Scientist: What sort of surface does the binder cover on this target, a tail assembly chaperone from Pseudomonadota? The target's sequence is MTDTQNKTAVAGADMAAFATRKTGNDGIRLSLSLPDGTPTDRYLVVRNFRSDAYRAKLAEIRERLAEGGKPTDAQREADRLSLIASLVAGWNFGTDCTQENVEAFLREAQLVAEQVDRVATDDDRFFGKGSSPSSSGSKVN

The starting binder is a nanobody with the sequence QVQLVESGGGLVQVGGSLRLSCVVSGSDFRRYDAGWYRQAPGKRREMVADIFFTGLIYYAGSVKGRFTISRDNAKKTSYLQMNNVKPEDTGVYYCRLSYYRDYWGQGTQVTVSS

Predicted complex (target, then binder):
Amino acid sequence: MTDTQNKTAVAGADMAAFATRKTGNDGIRLSLSLPDGTPTDRYLVVRNFRSDAYRAKLAEIRERLAEGGKPTDAQREADRLSLIASLVAGWNFGTDCTQENVEAFLREAQLVAEQVDRVATDDDRFFGKGSSPSSSGSKVN
Amino acid sequence: QVQLVESGGGLVQVGGSLRLSCVVSGSDFRRYDAGWYRQAPGKRREMVADIFFTGLIYYAGSVKGRFTISRDNAKKTSYLQMNNVKPEDTGVYYCRLSYYRDYWGQGTQVTVSS
């Protein structure tokens, strides 16, 4: 028997069992390591990329782009950073977890930015077996 | 290894149309931003169009309204539809794939003739 044999269908599921909005918005813990791999007690709370905050930032950028302008590589990269930053719902650093502060942190912490982006798109971390926003927000890396 | 193969370049008359394709292998294409850049002789490589994995699209001012970038994640392909081409559109067109680092194709020549 292997873990891949866990895929038996569930009979009679209620509609509420399919809901994902709240869990995606609440986010999960992402423990941070130093660049050399050393674990730390620091963490981010990372939203799913379907979250209301991420979608709102995307719509904001899309509307700005529809109004025209001549985007530069710098503006394009700033938009990418802004989108990734909107996925961070919280952290345990001493500084307030605001959009501006998250952007400033991630601009310098490129490995963390990549990690946030990967985690936000990994549905198993939010909705897979063993995940639960109500029982544990410290789903590790 | 990530590989990018451009096709569709060639000779096109002023006012004509051309469609460039960039087929990507060796990556989870749908998570990358895809783009097209061009370089005329003696000039810097410049952005023509870019499409994020989220669907956000950026165009250079000189091509906005004439060129359309698109992507097909299932085929791991990005496209540049070039309409109403002008002599200044002549150059080597490179596809770009970007996320953690940039990947570039070898380029395809587009020559606009009168």

Colleague: It is a mostly helical surface with some adjoining loop, where charged and hydrophobic side chains mingle. All the structures and binding outcomes here come from computation, not measurement. Residues are numbered sequentially along each chain, with no antibody scheme. Each substitution is made in the nanobody and compared with the parent, the best design so far.

Scientist: Take arginine in place of Leu56, in CDR2. Is that predicted to be beneficial, detrimental or neutral?

Colleague: Neutral. A hydrophobic side chain becomes a long, positive one, but neither the starting design nor this mutant has a reliable pose, so there are no contacts to compare. The parent stays.

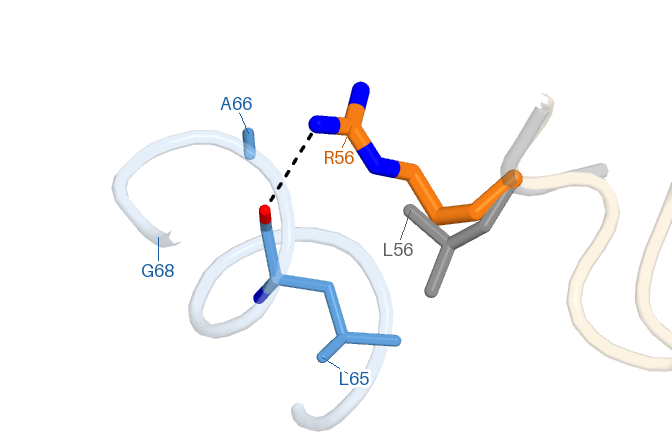
Arginine in place of Leu56 near target Leu65, Ala66 and Gly68, with the old binder overlaid on the new pose (old side chain gray, new orange, target residues blue). Here and below, any dashes link polar atoms that lie close in one sampled model; the text goes by what most predictions agree on, which may be fewer bonds.

Scientist: Would a mutant with arginine in place of Tyr58, also in CDR2, be preferred over the parent?

Colleague: No, the parent is predicted to bind better. An aromatic ring gives way to a positive charge, though without a trustworthy pose I can't say which change matters.

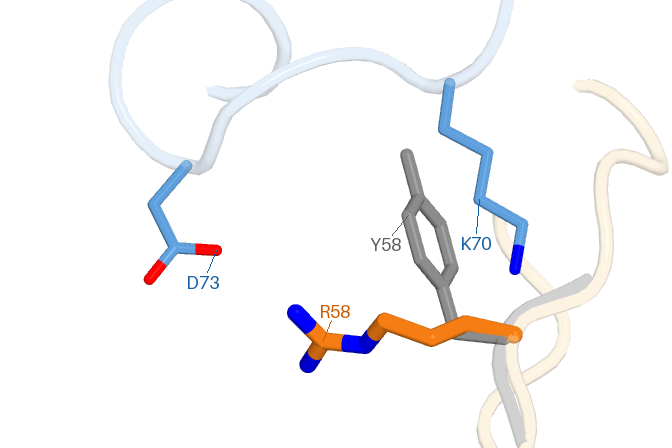
Arginine in place of Tyr58 near target Lys70 and Asp73, with the old binder overlaid on the new pose.

Scientist: With leucine in place of Tyr58, is modelled binding more or less avid?

Colleague: Less avid. The pose is still uncertain, but leucine is uncharged, so added charge can't explain both losses. Tyrosine's ring or hydroxyl may be what is missed.

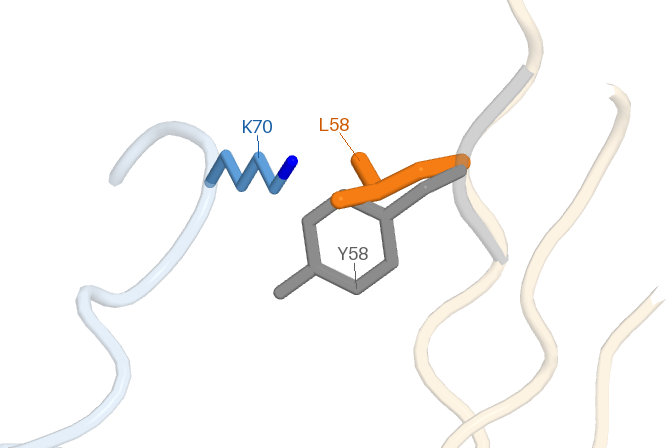
Leucine in place of Tyr58 near target Lys70, with the old binder overlaid on the new pose.

Scientist: True or false: histidine in place of Asp33, in CDR1, weakens predicted binding.

Colleague: True. The substitution removes a negative charge and adds bulk. Neither version settles into a dependable pose, so contacts can't explain the loss.

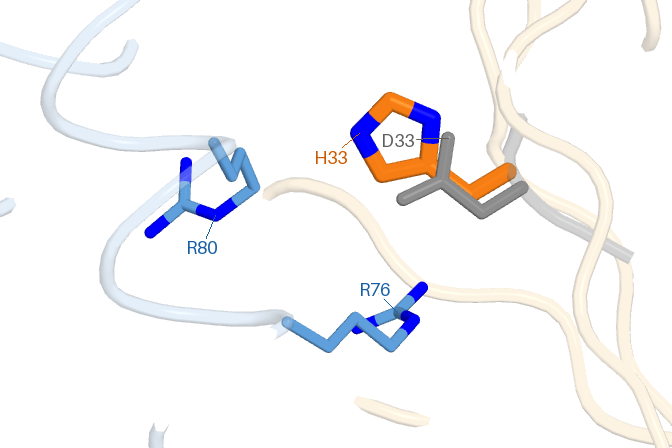
Histidine in place of Asp33, with target Arg76 and Arg80.

Scientist: How would you label tyrosine in place of Arg96, in CDR3?

Colleague: Neutral, by prediction. Exchanging this positive charge for a phenol ring leaves the pose unresolved, and the parent stands.

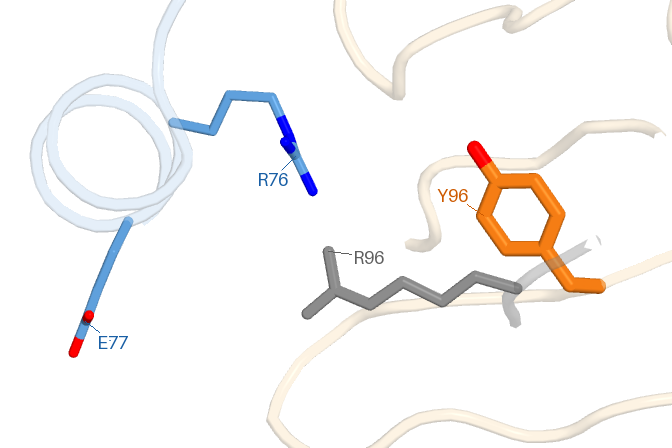
Tyrosine in place of Arg96, with target Arg76 and Glu77.

Scientist: Would lysine in place of Tyr58 be preferred over the parent?

Colleague: No, the parent is expected to bind better. Again no pose can be trusted, but arginine, leucine and lysine all fall short of tyrosine, which suggests that a flat aromatic side chain suits the position.

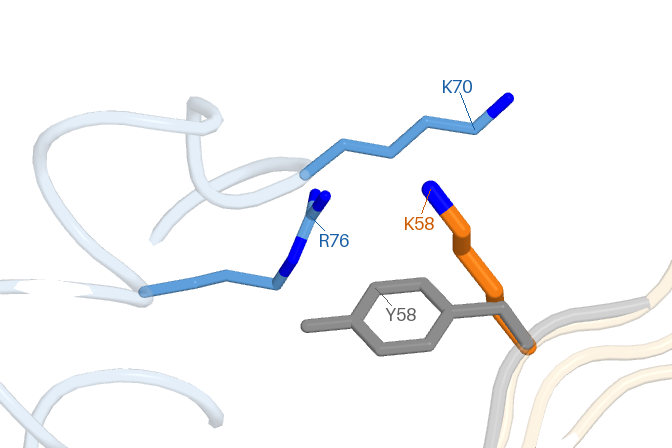
Lysine in place of Tyr58 near target Lys70 and Arg76, with the old binder overlaid on the new pose.

Scientist: Does asparagine in place of Asp50, in CDR2, make the nanobody more or less avid?

Colleague: Less avid, in the prediction. Asparagine keeps roughly the same shape without the charge, so the charge probably matters, although no reliable pose shows its partner.

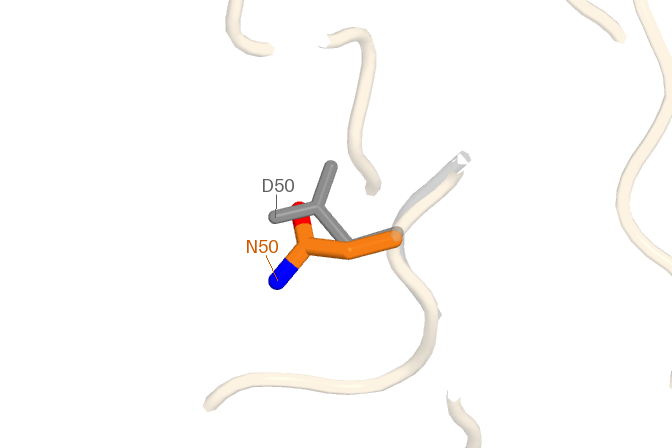
Asparagine in place of Asp50, with the old binder overlaid on the new pose and no target residue close enough to draw.

Scientist: True or false: with leucine in place of Gly55, in CDR2, computed binding suffers.

Colleague: False; it is about the same. Adding a side chain to the flexible glycine brings no clear gain or penalty, and the pose stays uncertain. The starting design is still the parent.

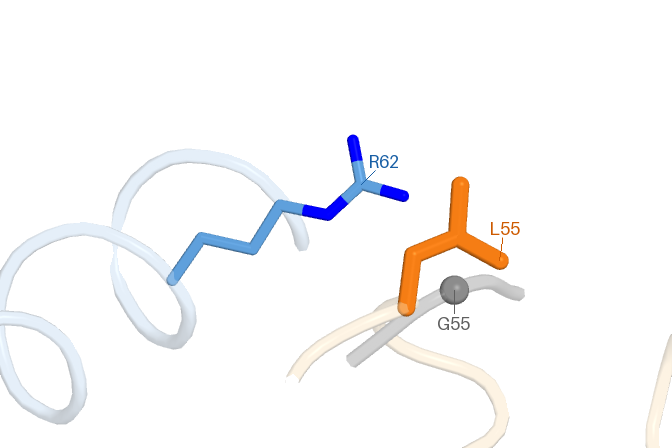
Leucine in place of Gly55, with target Arg62.

Scientist: Is tryptophan in place of Arg96 beneficial, detrimental or neutral?

Colleague: Beneficial, according to the prediction, and this mutant becomes the parent. A credible pose now appears, with Trp96 just grazing the target's Arg76. Losing a positive charge near an arginine could help, but tyrosine also removed it without benefit, so the larger indole ring probably contributes. So light a contact doesn't fully explain the gain.

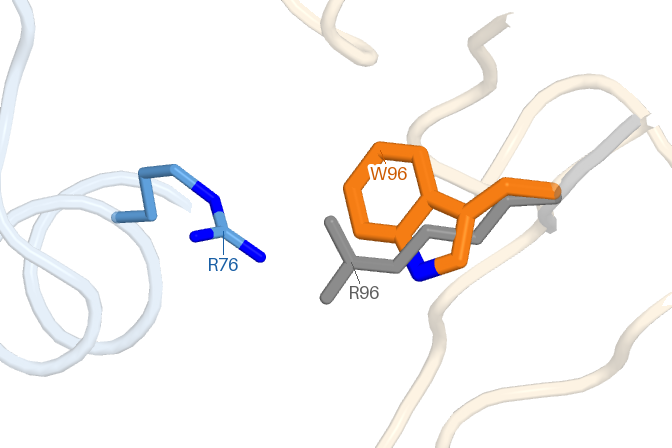
Tryptophan in place of Arg96, with target Arg76.

Scientist: Would asparagine in place of Thr54, in CDR2, be preferred over this new parent?

Colleague: No, the parent is predicted to bind far better. Thr54 rests against the target's Leu58, and its backbone hydrogen-bonds to the target's Arg62. With asparagine, no dependable pose remains. Threonine's branched, methyl-bearing side chain presumably fits beside leucine better than a polar amide does.

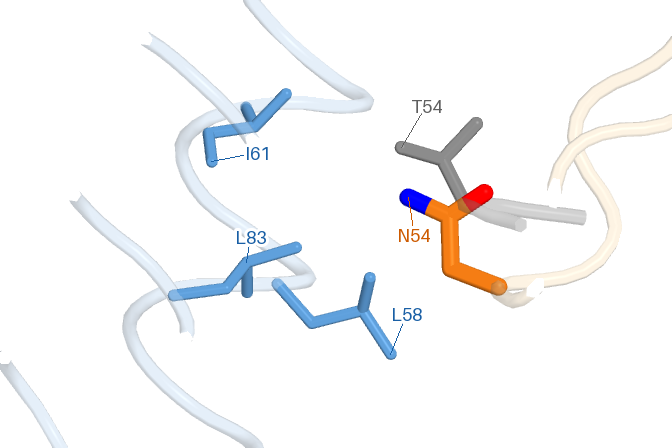
Asparagine in place of Thr54, with target Leu58, Ile61 and Leu83.

Scientist: Is the mutant with serine in place of Asp33 more or less avid?

Colleague: Much less avid, as modelled. In the parent, Asp33 forms salt bridges with the target's Arg76 and Arg80. Serine has no charge to offer them, and the pose becomes uncertain. Loss of that pairing might also account for the earlier histidine result.

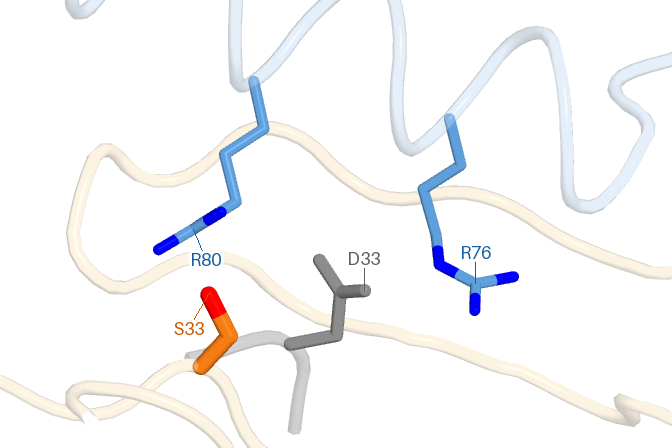
Serine in place of Asp33, with target Arg76 and Arg80.

Scientist: True or false: phenylalanine in place of Tyr32, in CDR1, lowers predicted affinity.

Colleague: False; predicted affinity rises, and the substitution joins Trp96 in the parent. Tyr32 only brushes the target's Arg80, and Phe32 has no lasting contact at all. However, the nanobody's neighbouring Arg31 gains a hydrogen bond to the target's Thr121. Removing the hydroxyl may help indirectly, by letting the loop settle differently.

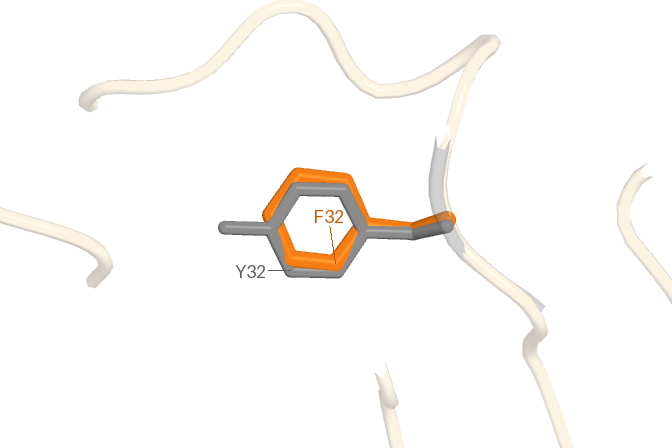
Phenylalanine in place of Tyr32, with no target residue close enough to draw.

Scientist: Which label fits phenylalanine in place of Tyr100, in CDR3?

Colleague: Beneficial, the prediction says, so it is carried forward too. Tyr100 lies against the target's Arg80, Gln110 and Glu114. Phe100 keeps those contacts and adds Ile84, a hydrophobic partner that plausibly favors a ring without a hydroxyl.

Other contacts shift as well. Trp96 now packs properly against the target's Arg76, and the nanobody's Ser98 hydrogen-bonds to that arginine. Arg31 trades its hydrogen bond to the target's Thr121 for one to the target's Tyr54, while the nanobody's Phe53 loses contact with the target's Asp79.

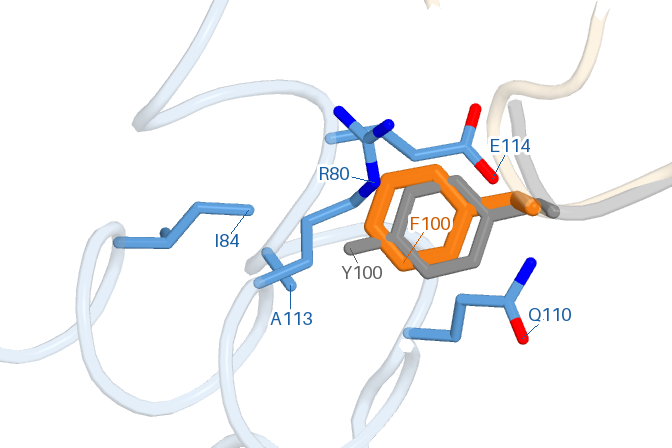
Phenylalanine in place of Tyr100, with target Arg80, Ile84, Gln110, Ala113 and Glu114.

Scientist: Would arginine in place of Tyr99, next door in CDR3, be preferred?

Colleague: No, predicted binding is far stronger for the parent. Tyr99 packs against the target's Arg80 and Asp117 and hydrogen-bonds to that aspartate. Arg99 forms a salt bridge with Asp117, hydrogen-bonds to its backbone, and both touches and hydrogen-bonds to the target's Thr121, but in a different pose. Those attractive pairings apparently can't make up for losing the ring against Arg80 and the original fit.

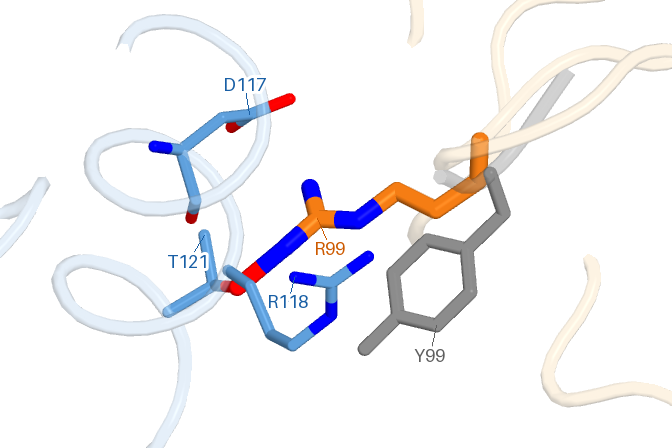
Arginine in place of Tyr99 near target Asp117, Arg118 and Thr121, with the old binder overlaid on the new pose.

Scientist: On the current parent, with both phenylalanines, does asparagine in place of Thr54 give more or less avid binding?

Colleague: Far less avid in the prediction, as before. Threonine still packs against the target's Leu58 with a backbone hydrogen bond to Arg62, and asparagine again leaves no convincing pose. Gains elsewhere don't rescue it.

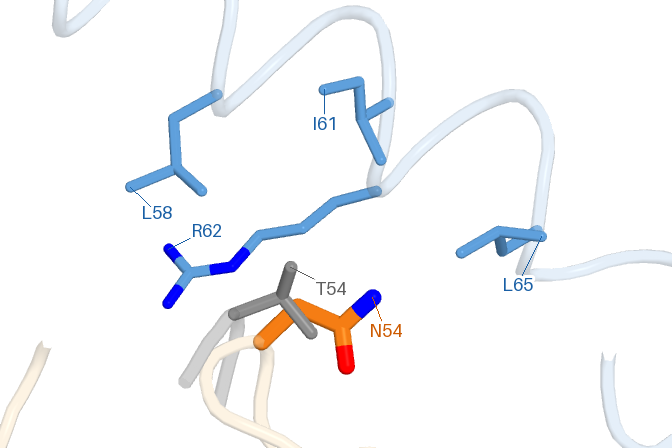
Asparagine in place of Thr54, with target Leu58, Ile61, Arg62 and Leu65.

Scientist: True or false: with asparagine in place of Asp33, the nanobody is expected to bind less well.

Colleague: True, and by a wide margin. The parent's salt bridges to the target's Arg76 and Arg80 need an acid, and the mutant has no reliable pose. Since asparagine is nearly aspartate's size, and histidine and serine also fare worse, charge is the likeliest requirement.

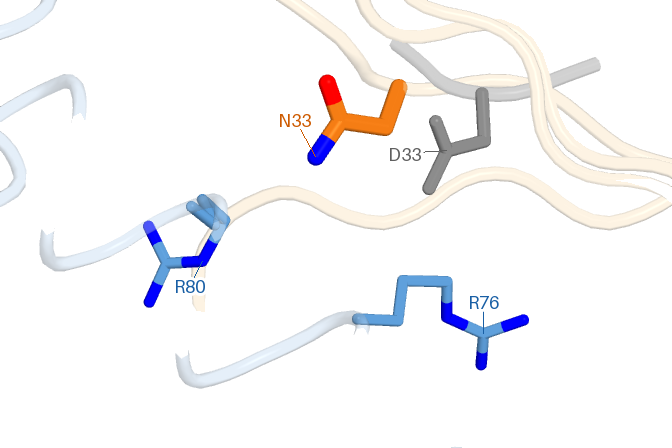
Asparagine in place of Asp33, with target Arg76 and Arg80.

Scientist: And is arginine in place of Asp28, in CDR1, beneficial, detrimental or neutral?

Colleague: Neutral, as computed, so the parent stays. Asp28 hydrogen-bonds to the target's Thr121. Arg28 does too, adding a salt bridge to the target's Asp117, a hydrogen bond to that residue's backbone and packing against Arg118. Phe100 also reaches the target's Ala113. The extra contacts bring no clear gain, perhaps because pinning down a long, flexible side chain has its own cost.

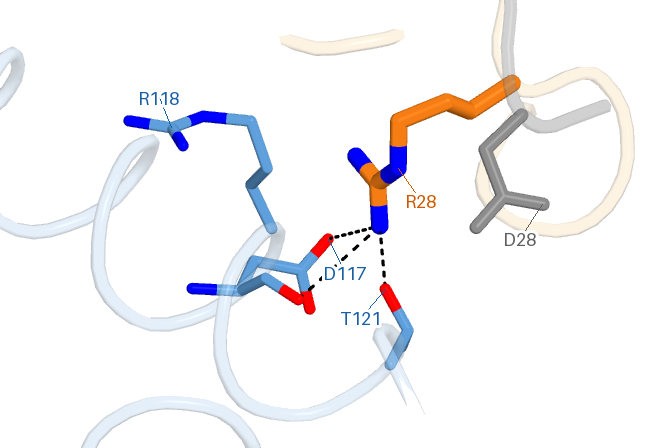
Arginine in place of Asp28, with target Asp117, Arg118 and Thr121.

Scientist: Which design comes out best overall?

Colleague: The one carrying Phe32, Trp96 and Phe100. It has a confidently modelled interface and is predicted to bind far better than the start. Its sequence is QVQLVESGGGLVQVGGSLRLSCVVSGSDFRRFDAGWYRQAPGKRREMVADIFFTGLIYYAGSVKGRFTISRDNAKKTSYLQMNNVKPEDTGVYYCWLSYFRDYWGQGTQVTVSS

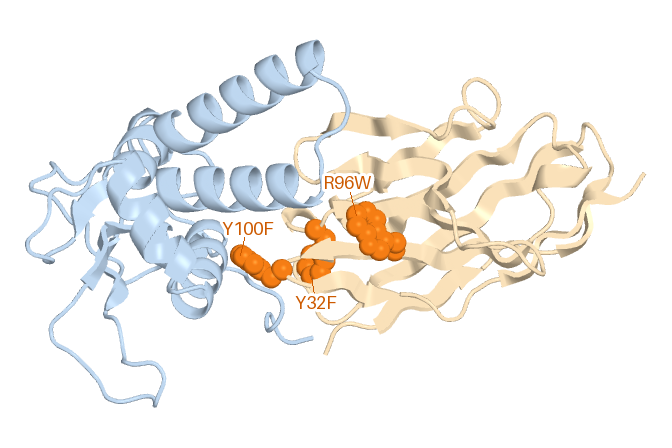
The whole final complex, with the target pale blue, the binder pale orange and side chains that differ from the start as orange spheres.

Scientist: So what does this target want from a binder?

Colleague: The predictions favor an acid surrounded by aromatic rings at the target's Arg76 and Arg80. The nanobody's Asp33 pairs with both, while Phe52 and Trp96 lie against Arg76, and Phe53, Tyr99 and Phe100 against Arg80. Phenylalanine is favored over tyrosine at position 100, beside the target's Ile84, and at position 32, probably indirectly.

At the target's loop, they favor another acid and ring: Asp50 forms a salt bridge with Lys70, and Tyr58 covers Gly69, Lys70 and Pro71, which may explain the early losses at those positions. Compact Thr54 suits the target's Leu58, and the nanobody's Arg31 and Tyr99 engage the target's Asp117.

They argue against neutralizing Asp33 or Asp50, putting asparagine at position 54, or giving up the rings of Tyr58 and Tyr99. Extra contacts alone are no reason to expect tighter binding, and none of the added arginines or lysines improves the prediction.